# Fitting a helical minibinder to a Cdc6 C-terminal domain

The surface covered by the binder was made of helices and adjoining loops, where leucine, isoleucine, valine and alanine side chains formed a nonpolar patch flanked by polar and charged groups. It belonged to the target, a Cdc6 C-terminal domain-containing protein from Candidatus Lokiarchaeota archaeon. All structures and binding outcomes described here were predicted by computation, and none was measured in an assay.

Target sequence: MPLQAQLTLLAIYLMSKYSNENFITSGDIYDIHLELTKKLTGVKELTKRRISDYINELTLAGIITANTRSMGHYGRTKIITLDVDIKLIERTLSQIKRFKMSDILNHKPIILQNNKVKVRNNVFKKLL

Starting binder, 75 residues: PPPPPSLEARKTRALLLLLRYLSKLEYRAARRERRGAGGGGEEEEEEEERELRREFRRVARIFRELRRAERRAQA

The two are predicted to dock like this:
């Protein structure tokens, strides 16, 4: 059963929930997607292109805004922000049986422990 | 008649529908890619996919309208 749009939204939710910063990149979403596929059985990893396609669909639906910004040596980076209250997303995802049973809504993204992400975010703060 | 659903409940339902339509489109694209071109049902499959895309856009419009109504009520 295909559930990849749900996982993409879940990745955005988890980053928004647990990150102290307002910087979510499409690369972050891809990395969290990889973490999520390891926690779920029978879920295939998506390519970066397919993740980008889902980000575009969520943007068209008005759930997120994805803005490409020039971020120094990080290049042009797509920055994602929520256009809806995070509680709406939480409530919606909580109604998905597979997510409710797996406790995956409380998965803290491992990438938040990565010093490269912390250094990146400090650079992003200066540029925004 | 029962009371209308709350604005919050309507937004949640709309978001769930959007996700379900995307999942259906993903499933159909994957199956089409596996089978390749050919066979007698290709025009019917394309029409069904266009209908799913139209339904997705309709629900997305409803979702955006619900958000605008919420913002007006909060202003």
């Amino acid at each position: 059963m295909p559930l990849q749009a749900q996982l993409t939204l879940l990745a955005i939710y988890l980053m928004s929930k647990y990150s102290n910063e307002n910087f979510i990149t499409s690369g972050d979403i891809y990395d969290i997607h990889l973490e999520l596929t390891k926690k779920l059985t029978g879920v295939k990893e998506l390519t970066k292109r397919r993740i980008s396609d889902y980000i575009n669909e969520l943007t068209l639906a008005g759930i997120i805004t994805a803005n490409t910004r020039s971020m120094g040596h990080y290049g042009r980076t797509k920055i994602i922000t929520l256009d809806v209250d995070i509680k709406l997303i939480e409530r919606t995802l909580s109604q998905i049986k597979r997510f409710k049973m797996s406790d995956i809504l409380n998965h803290k993204p491992i990438i938040l422990q990565n010093n490269k992400v912390k250094v990146r975010n400090n650079v992003f703060k200066k540029l925004l | 008649p029962p009371p209308p659903p709350s604005l919050e409940a309507r937004k949640t339902r709309a978001l769930l529908l959007l996700l379900r339509y995307l999942s259906k489109l993903e499933y159909r694209a994957a199956r089409r890619e596996r089978r390749g071109a050919g066979g007698g049902g290709e025009e019917e499959e394309e029409e069904e996919e266009r209908e799913l895309r139209r339904e997705f856009r309709r629900v997305a419009r409803i979702f955006r309208e619900l958000r605008r109504a919420e913002r007006r009520a909060q202003a």

The binder's first helix laid L15, L19 and L22 against target residues including A5, L9 and I63. Its second helix added packing through A60 and F63, and polar contacts through R53, R64 and R67. Each mutant was made from the incumbent, the best design so far, and compared with it. All replacements were in the binder.

## F63→Y

F63, in the second helix, rested against the target's I63, V84 and L88. With tyrosine there, the interface was predicted to bind worse, and the starting design remained the incumbent.

Y63 kept only V84, and contacts around the binder's S23 and E26 shifted, with E26 losing its hydrogen bond to target Y54. The added hydroxyl probably suited the nonpolar patch poorly.

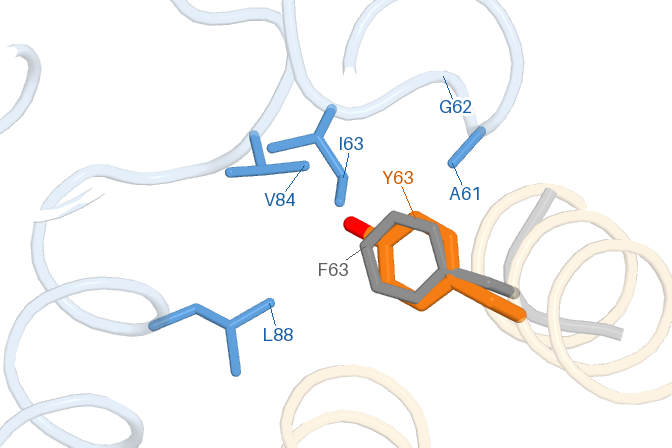
F63→Y, with the old side chain in gray, the new one in orange, and target residues including I63, V84 and L88 in blue. Throughout, dashed lines are the polar contacts of just the one model drawn; the text counts only contacts that most of the models share.

## T12→V, L16→N and R53→Q

In the first helix, T12 touched target T92, and L16 touched both T92 and Q95. In the second, R53 formed a salt bridge with target E57. Given these replacements, predicted binding dropped, and the incumbent stayed.

The mutant could not be placed reliably on the target. Loss of leucine packing or of the arginine's charge could have been responsible, but the effects were not separable.

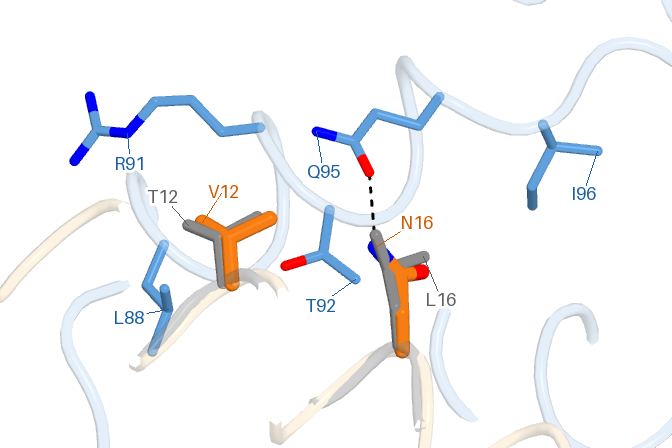
T12→V and L16→N near target R91, T92 and Q95.

## T12→V

T12, which lay against target T92, was now replaced alone. Judged against the incumbent, the mutant's modelled hold was firmer, and it became the new incumbent.

V12 still touched T92, so no new contact explained the gain. Valine resembles threonine in shape but has a methyl in place of the hydroxyl, which may have made it cheaper to bury. The preceding loss therefore probably came from L16→N, R53→Q or both.

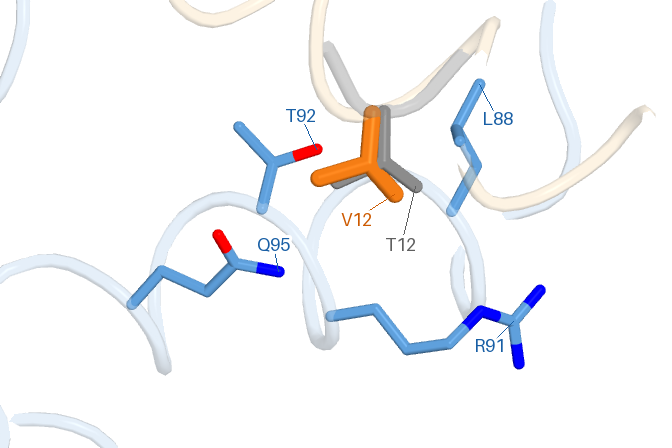
T12→V near target L88, R91, T92 and Q95.

## L19→I, L22→I and R53→E

In the first helix, L19 contacted target A5 and L9, and L22 contacted target A5 and E57. The binder's R53 paired with that same glutamate. The mutant interface was predicted to bind far worse, and the replacements were discarded.

No dependable arrangement of the complex emerged. Glutamate at position 53 would be expected to repel target E57, and isoleucine, which branches close to the backbone, may have fitted less well than leucine. The share of each was unknown.

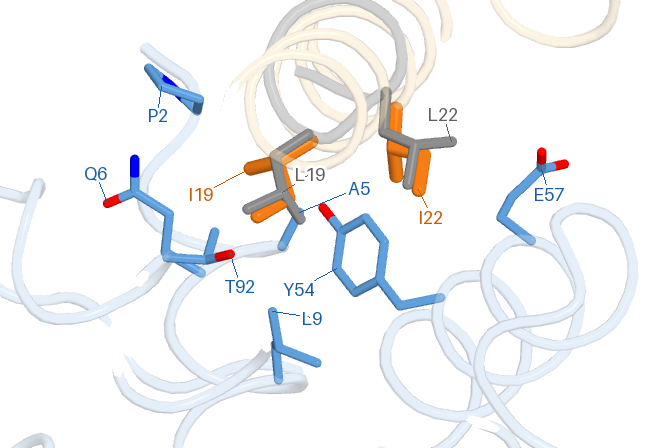
L19→I and L22→I near target A5, L9, Y54 and E57.

## A69→E

A69, in the second helix, had no lasting contact with the target. With glutamate in its place, predicted binding stayed about level, and the incumbent was retained.

E69 also stayed clear of the target, which probably explained the tolerance. Packing shifted elsewhere, including a new contact between binder F56 and target E57, without evident net benefit.

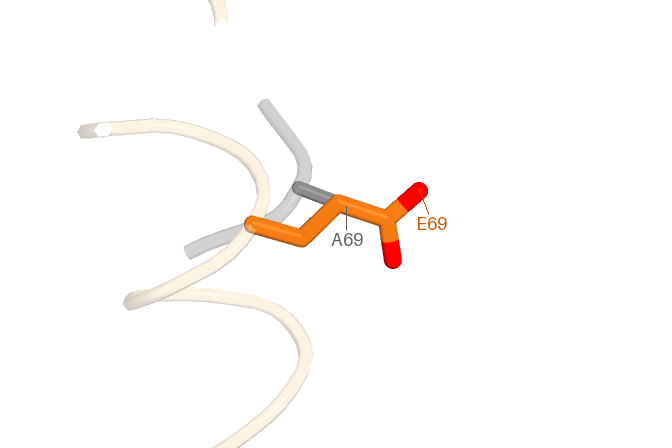
A69→E, with no target residue near enough to be drawn.

## L16→D, F63→V and R64→E

L16 lay against target T92 and Q95, F63 lay against target V84 and L88, and R64 hydrogen-bonded to the backbone of target L60. The mutant's computed hold was far looser than that of the incumbent, which stayed.

Its position on the target was uncertain. Each replacement had a plausible cost: aspartate brought charge to a packing site, valine offered less surface than phenylalanine, and glutamate could not donate arginine's hydrogen bond.

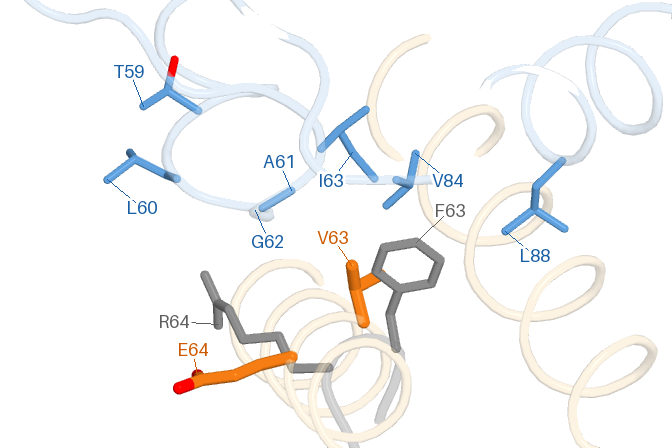
F63→V and R64→E near target L60, V84 and L88.

## L16→N

L16, packed against target T92 and Q95, was replaced alone by asparagine. The resulting interface was predicted to bind worse, so leucine was kept.

N16 hydrogen-bonded to target Q95, but neither it nor the binder's V12 now rested on target T92. In this design, the new bond and an added contact between binder L18 and target A61 apparently did not repay the lost packing.

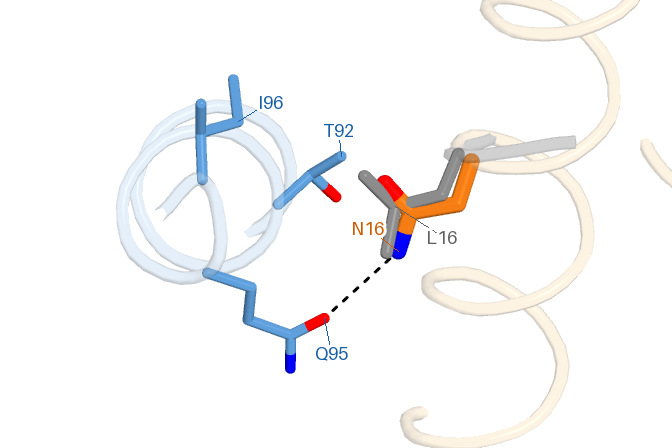
L16→N near target T92, Q95 and I96.

## Q74→R

Q74, near the end of the second helix, made no persistent target contact. Given arginine there, computed binding was essentially level, and the replacement was not kept.

R74 found no steady partner either, although binder Y27 came to touch target P2. The position probably lay too far toward the periphery for its charge to matter.

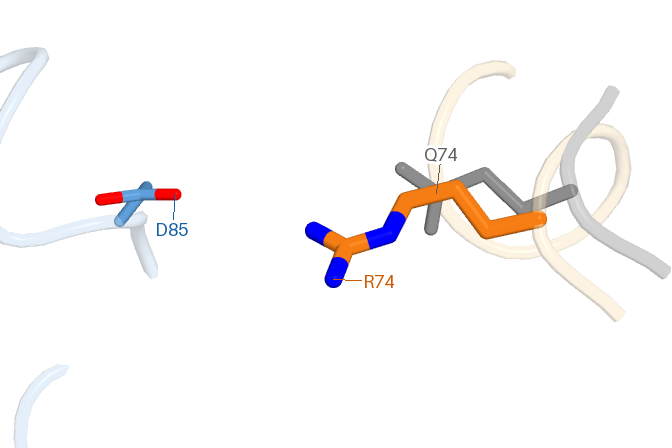
Q74→R near target D85, with the old binder laid onto the new pose.

## R53→A

R53, the salt-bridge partner of target E57, was shortened to alanine. Against the incumbent, the mutant's predicted hold was looser, and arginine stayed.

A53 no longer engaged the target, and no other contact changed. This isolated replacement suggested that the salt bridge was useful, consistent with the losses in the mutants containing R53→Q and R53→E.

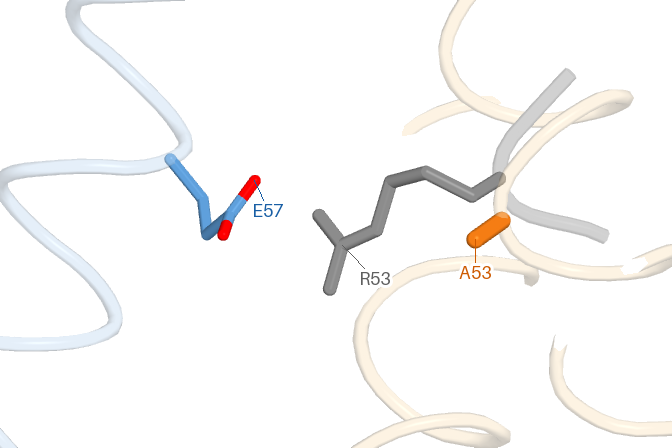
R53→A near target E57.

## L15→A, S23→N and L25→K

Along the first helix, L15 touched target I63 and T92, while S23 touched target P2 and hydrogen-bonded to its backbone. L25 had no regular target partner. This mutant was predicted to bind far worse and was set aside.

The modelling gave no trustworthy complex. Shortening L15 might have left a gap in the nonpolar interface, but no single replacement could be blamed.

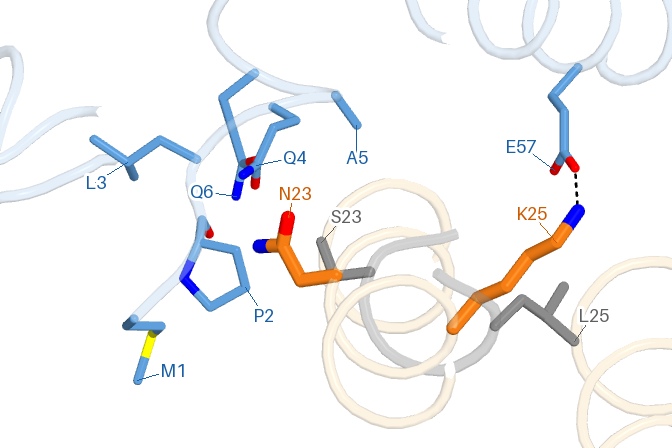
S23→N and L25→K with target residues including P2, A5, Q6 and E57.

## R20→Y, L22→Y and A60→D

In the first helix, R20 had no stable target contact, whereas L22 met target A5 and E57. A60, in the second, sat against target A61. With all three replaced, predicted binding fell sharply, and the incumbent stood.

No binding geometry could be assigned with confidence. Tyrosine may have been too bulky at position 22, or aspartate may have been costly to bury against the target's alanine.

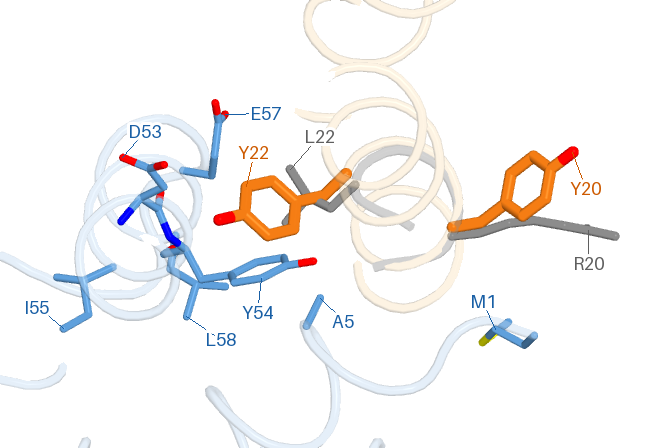
L22→Y and R20→Y, with the mutant laid onto the earlier design's pose, near target M1, A5, Y54 and E57.

## L16→F, A60→G and F63→N

L16 contacted target T92 and Q95, A60 contacted target A61, and F63 contacted target V84 and L88. Compared with the incumbent, the mutant had a far looser modelled hold and was rejected.

Its contacts were too uncertain to interpret. Glycine tends to destabilize helices, asparagine lacks phenylalanine's nonpolar surface, and a ring at position 16 might have caused crowding. Any of these could have contributed.

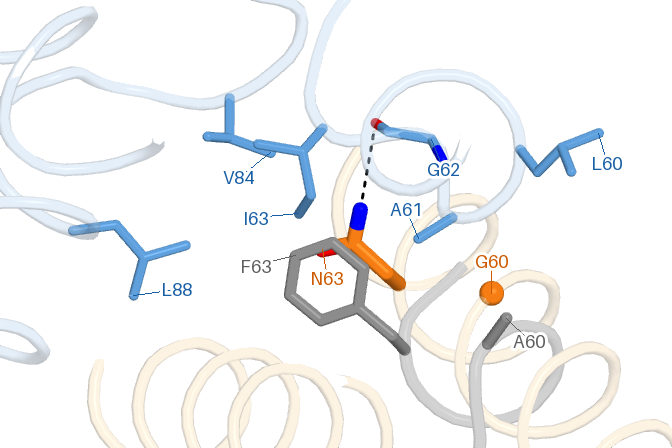
F63→N and A60→G near target A61, I63, V84 and L88.

## A30→E

A30, farther along the first helix, had no consistent contact with the target. With glutamate there, the interface was predicted to bind better, and this mutant became the incumbent, carrying V12 and E30.

E30 only grazed target R50. Binder E26 and Y27 gained packing against target P2, and E26 also hydrogen-bonded to the backbone of target Q4. Attraction to the arginine, these neighboring adjustments, or both may have produced the gain.

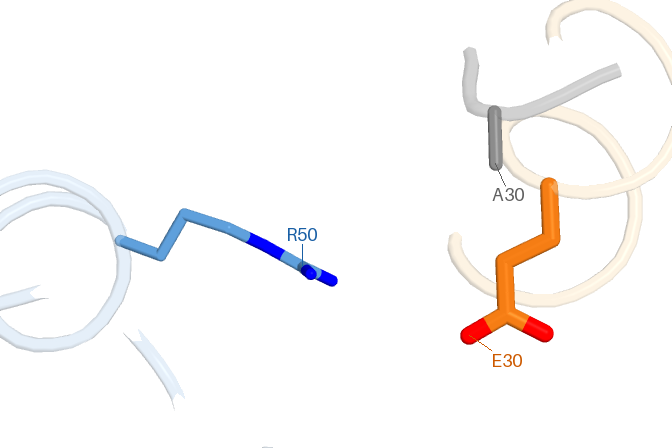
A30→E near target R50.

## S23→N, R57→E and E70→H

S23 touched target P2 and bonded to its backbone, while the binder's R57 and E70, in the second helix, had no steady target partners. Given these replacements, predicted binding rose, and all three entered the incumbent.

N23 hydrogen-bonded to the backbone of target P2, Q4 and A5, and to target Q6. Binder E57 and H70 remained unengaged. Binder E26 exchanged its contacts with target P2 and Q4 for a salt bridge to target R50, while binder L15 and L22 reached target L9 and Y54, respectively.

Asparagine's amide, which both donates and accepts hydrogen bonds, offered a plausible explanation, although it was not tested alone. Its presence here also suggested that L15→A or L25→K had driven the earlier large loss.

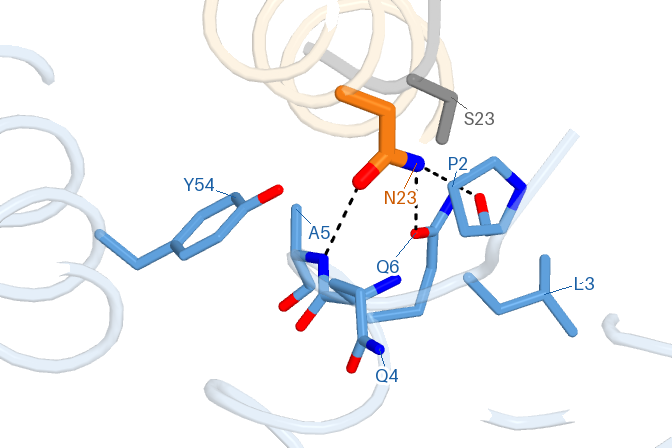
S23→N near target P2, Q4, A5 and Q6.

## R67→N

R67, in the second helix, hydrogen-bonded to the backbone of target G62. With asparagine there, the computed hold was neither clearly firmer nor looser, and the incumbent stayed.

N67 made only glancing contact with target G62 and V84. The arginine's bond apparently contributed little, perhaps because water could take its place.

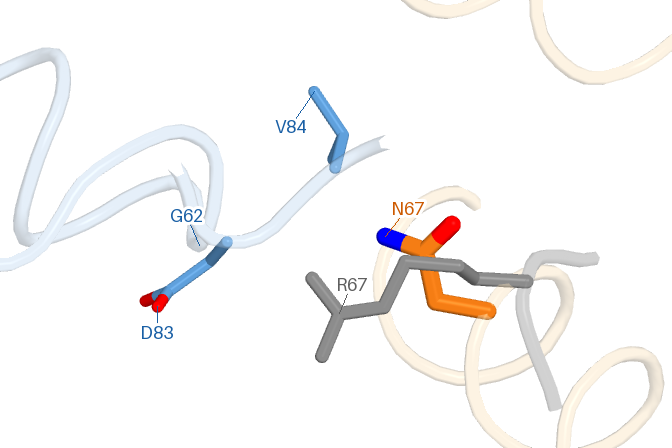
R67→N near target G62, D83 and V84.

## L16→N

L16 still lay against target T92 and Q95 when asparagine was tried in the updated incumbent. The interface was predicted to bind about as well as before, and leucine was retained.

N16 again hydrogen-bonded to target Q95. This time binder V12 lost no contact, and binder L15 gained one with target L88. The surrounding interface may have cushioned a replacement that had earlier been costly.

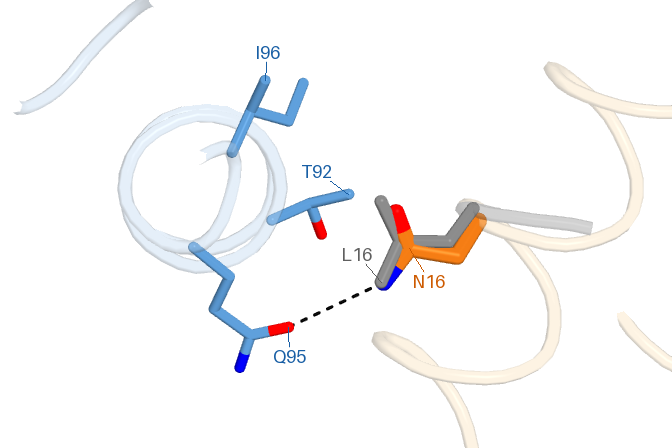
L16→N beside target T92, Q95 and I96.

## K11→M, R34→K and R67→K

In the first helix, K11 rested on target L88 and R34 had no lasting target contact. In the second, R67 bonded to the backbone of target G62. With these replacements, modelled binding rose, and the mutant became the incumbent.

M11 still met target L88, and K34 remained free. K67 kept the backbone bond and added a salt bridge to target D83. Binder R71 also engaged D83, through a salt bridge and a backbone hydrogen bond, and binder H70 settled against target L88. Binder E8, L15 and F63 lost packing against target R91, L9 and L88, respectively.

Charge pairing around the aspartate and an uncharged side chain against the leucine could both have helped, but neither was isolated.

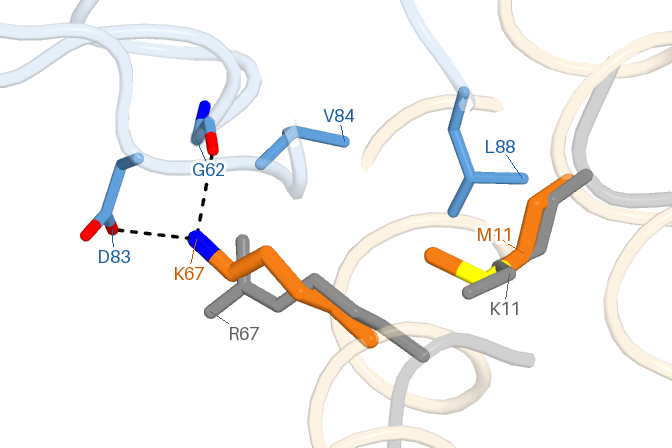
R67→K and K11→M near target G62, D83, V84 and L88.

## L16→N

In this incumbent too, L16 touched target T92 and Q95 and was exchanged for asparagine. The mutant's predicted hold was about as firm as the incumbent's, and the replacement was not adopted.

N16 bonded to target Q95, binder L18 gained contact with target A61, and binder N23 gained a bond to the backbone of target Q4. Binder V12 again lost nothing, which supported the inference that the cost of removing L16 depended on its surroundings.

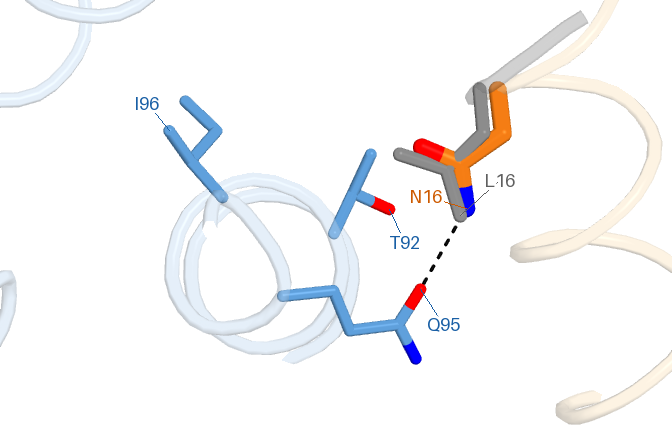
L16→N with target T92, Q95 and I96.

## The resulting design

The best design overall carried K11→M, T12→V, S23→N, A30→E, R34→K, R57→E, R67→K and E70→H. It was predicted to bind far better than the starting design, and its interface was modelled with confidence.

Final sequence: PPPPPSLEARMVRALLLLLRYLNKLEYRAERREKRGAGGGGEEEEEEEERELRREFERVARIFRELKRAHRRAQA

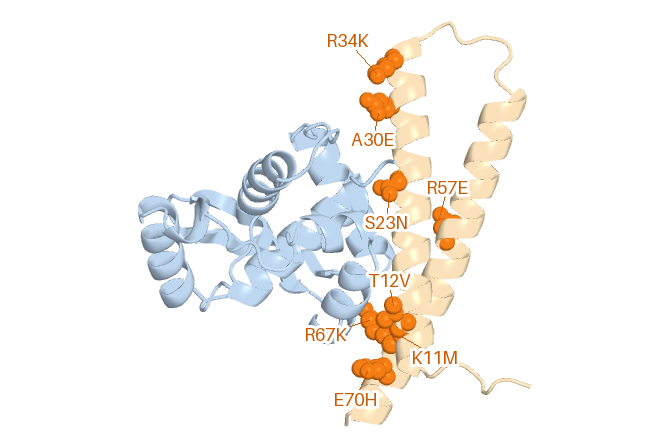
The whole final complex, with the target in pale blue, the binder in pale orange, and side chains that differ from the start as orange spheres.

## What this target wanted from a binder

The predictions favored a nonpolar stripe along the binder's first helix: M11 against target L88, V12 and L15 against target T92, and L19 and L22 around target A5. Valine was preferred to threonine at position 12. Leucine was the safer choice at position 16, since asparagine matched it only in later designs. On the second helix, the favored design kept a small A60 against target A61 and phenylalanine at position 63 against target V84.

Around this core, the predictions favored complementary polar groups. Binder N23 bonded to the target's N-terminal segment. The acidic binder residues E26 and E30 paired with target R50, E33 with target R49, and E8 with target R91. The basic binder residue R53 paired with target E57, K67 and R71 paired with target D83, and R64 bonded to the backbone of target L60. Among these, single replacements supported only E30 and R53 directly.

The predictions disfavored removing the positive charge at binder position 53 or adding a hydroxyl to F63. Adding charge at positions 69 and 74, where it found no partner, brought no benefit. The largest predicted losses all came from combined replacements that altered the size, shape or polarity of at least one nonpolar interface residue.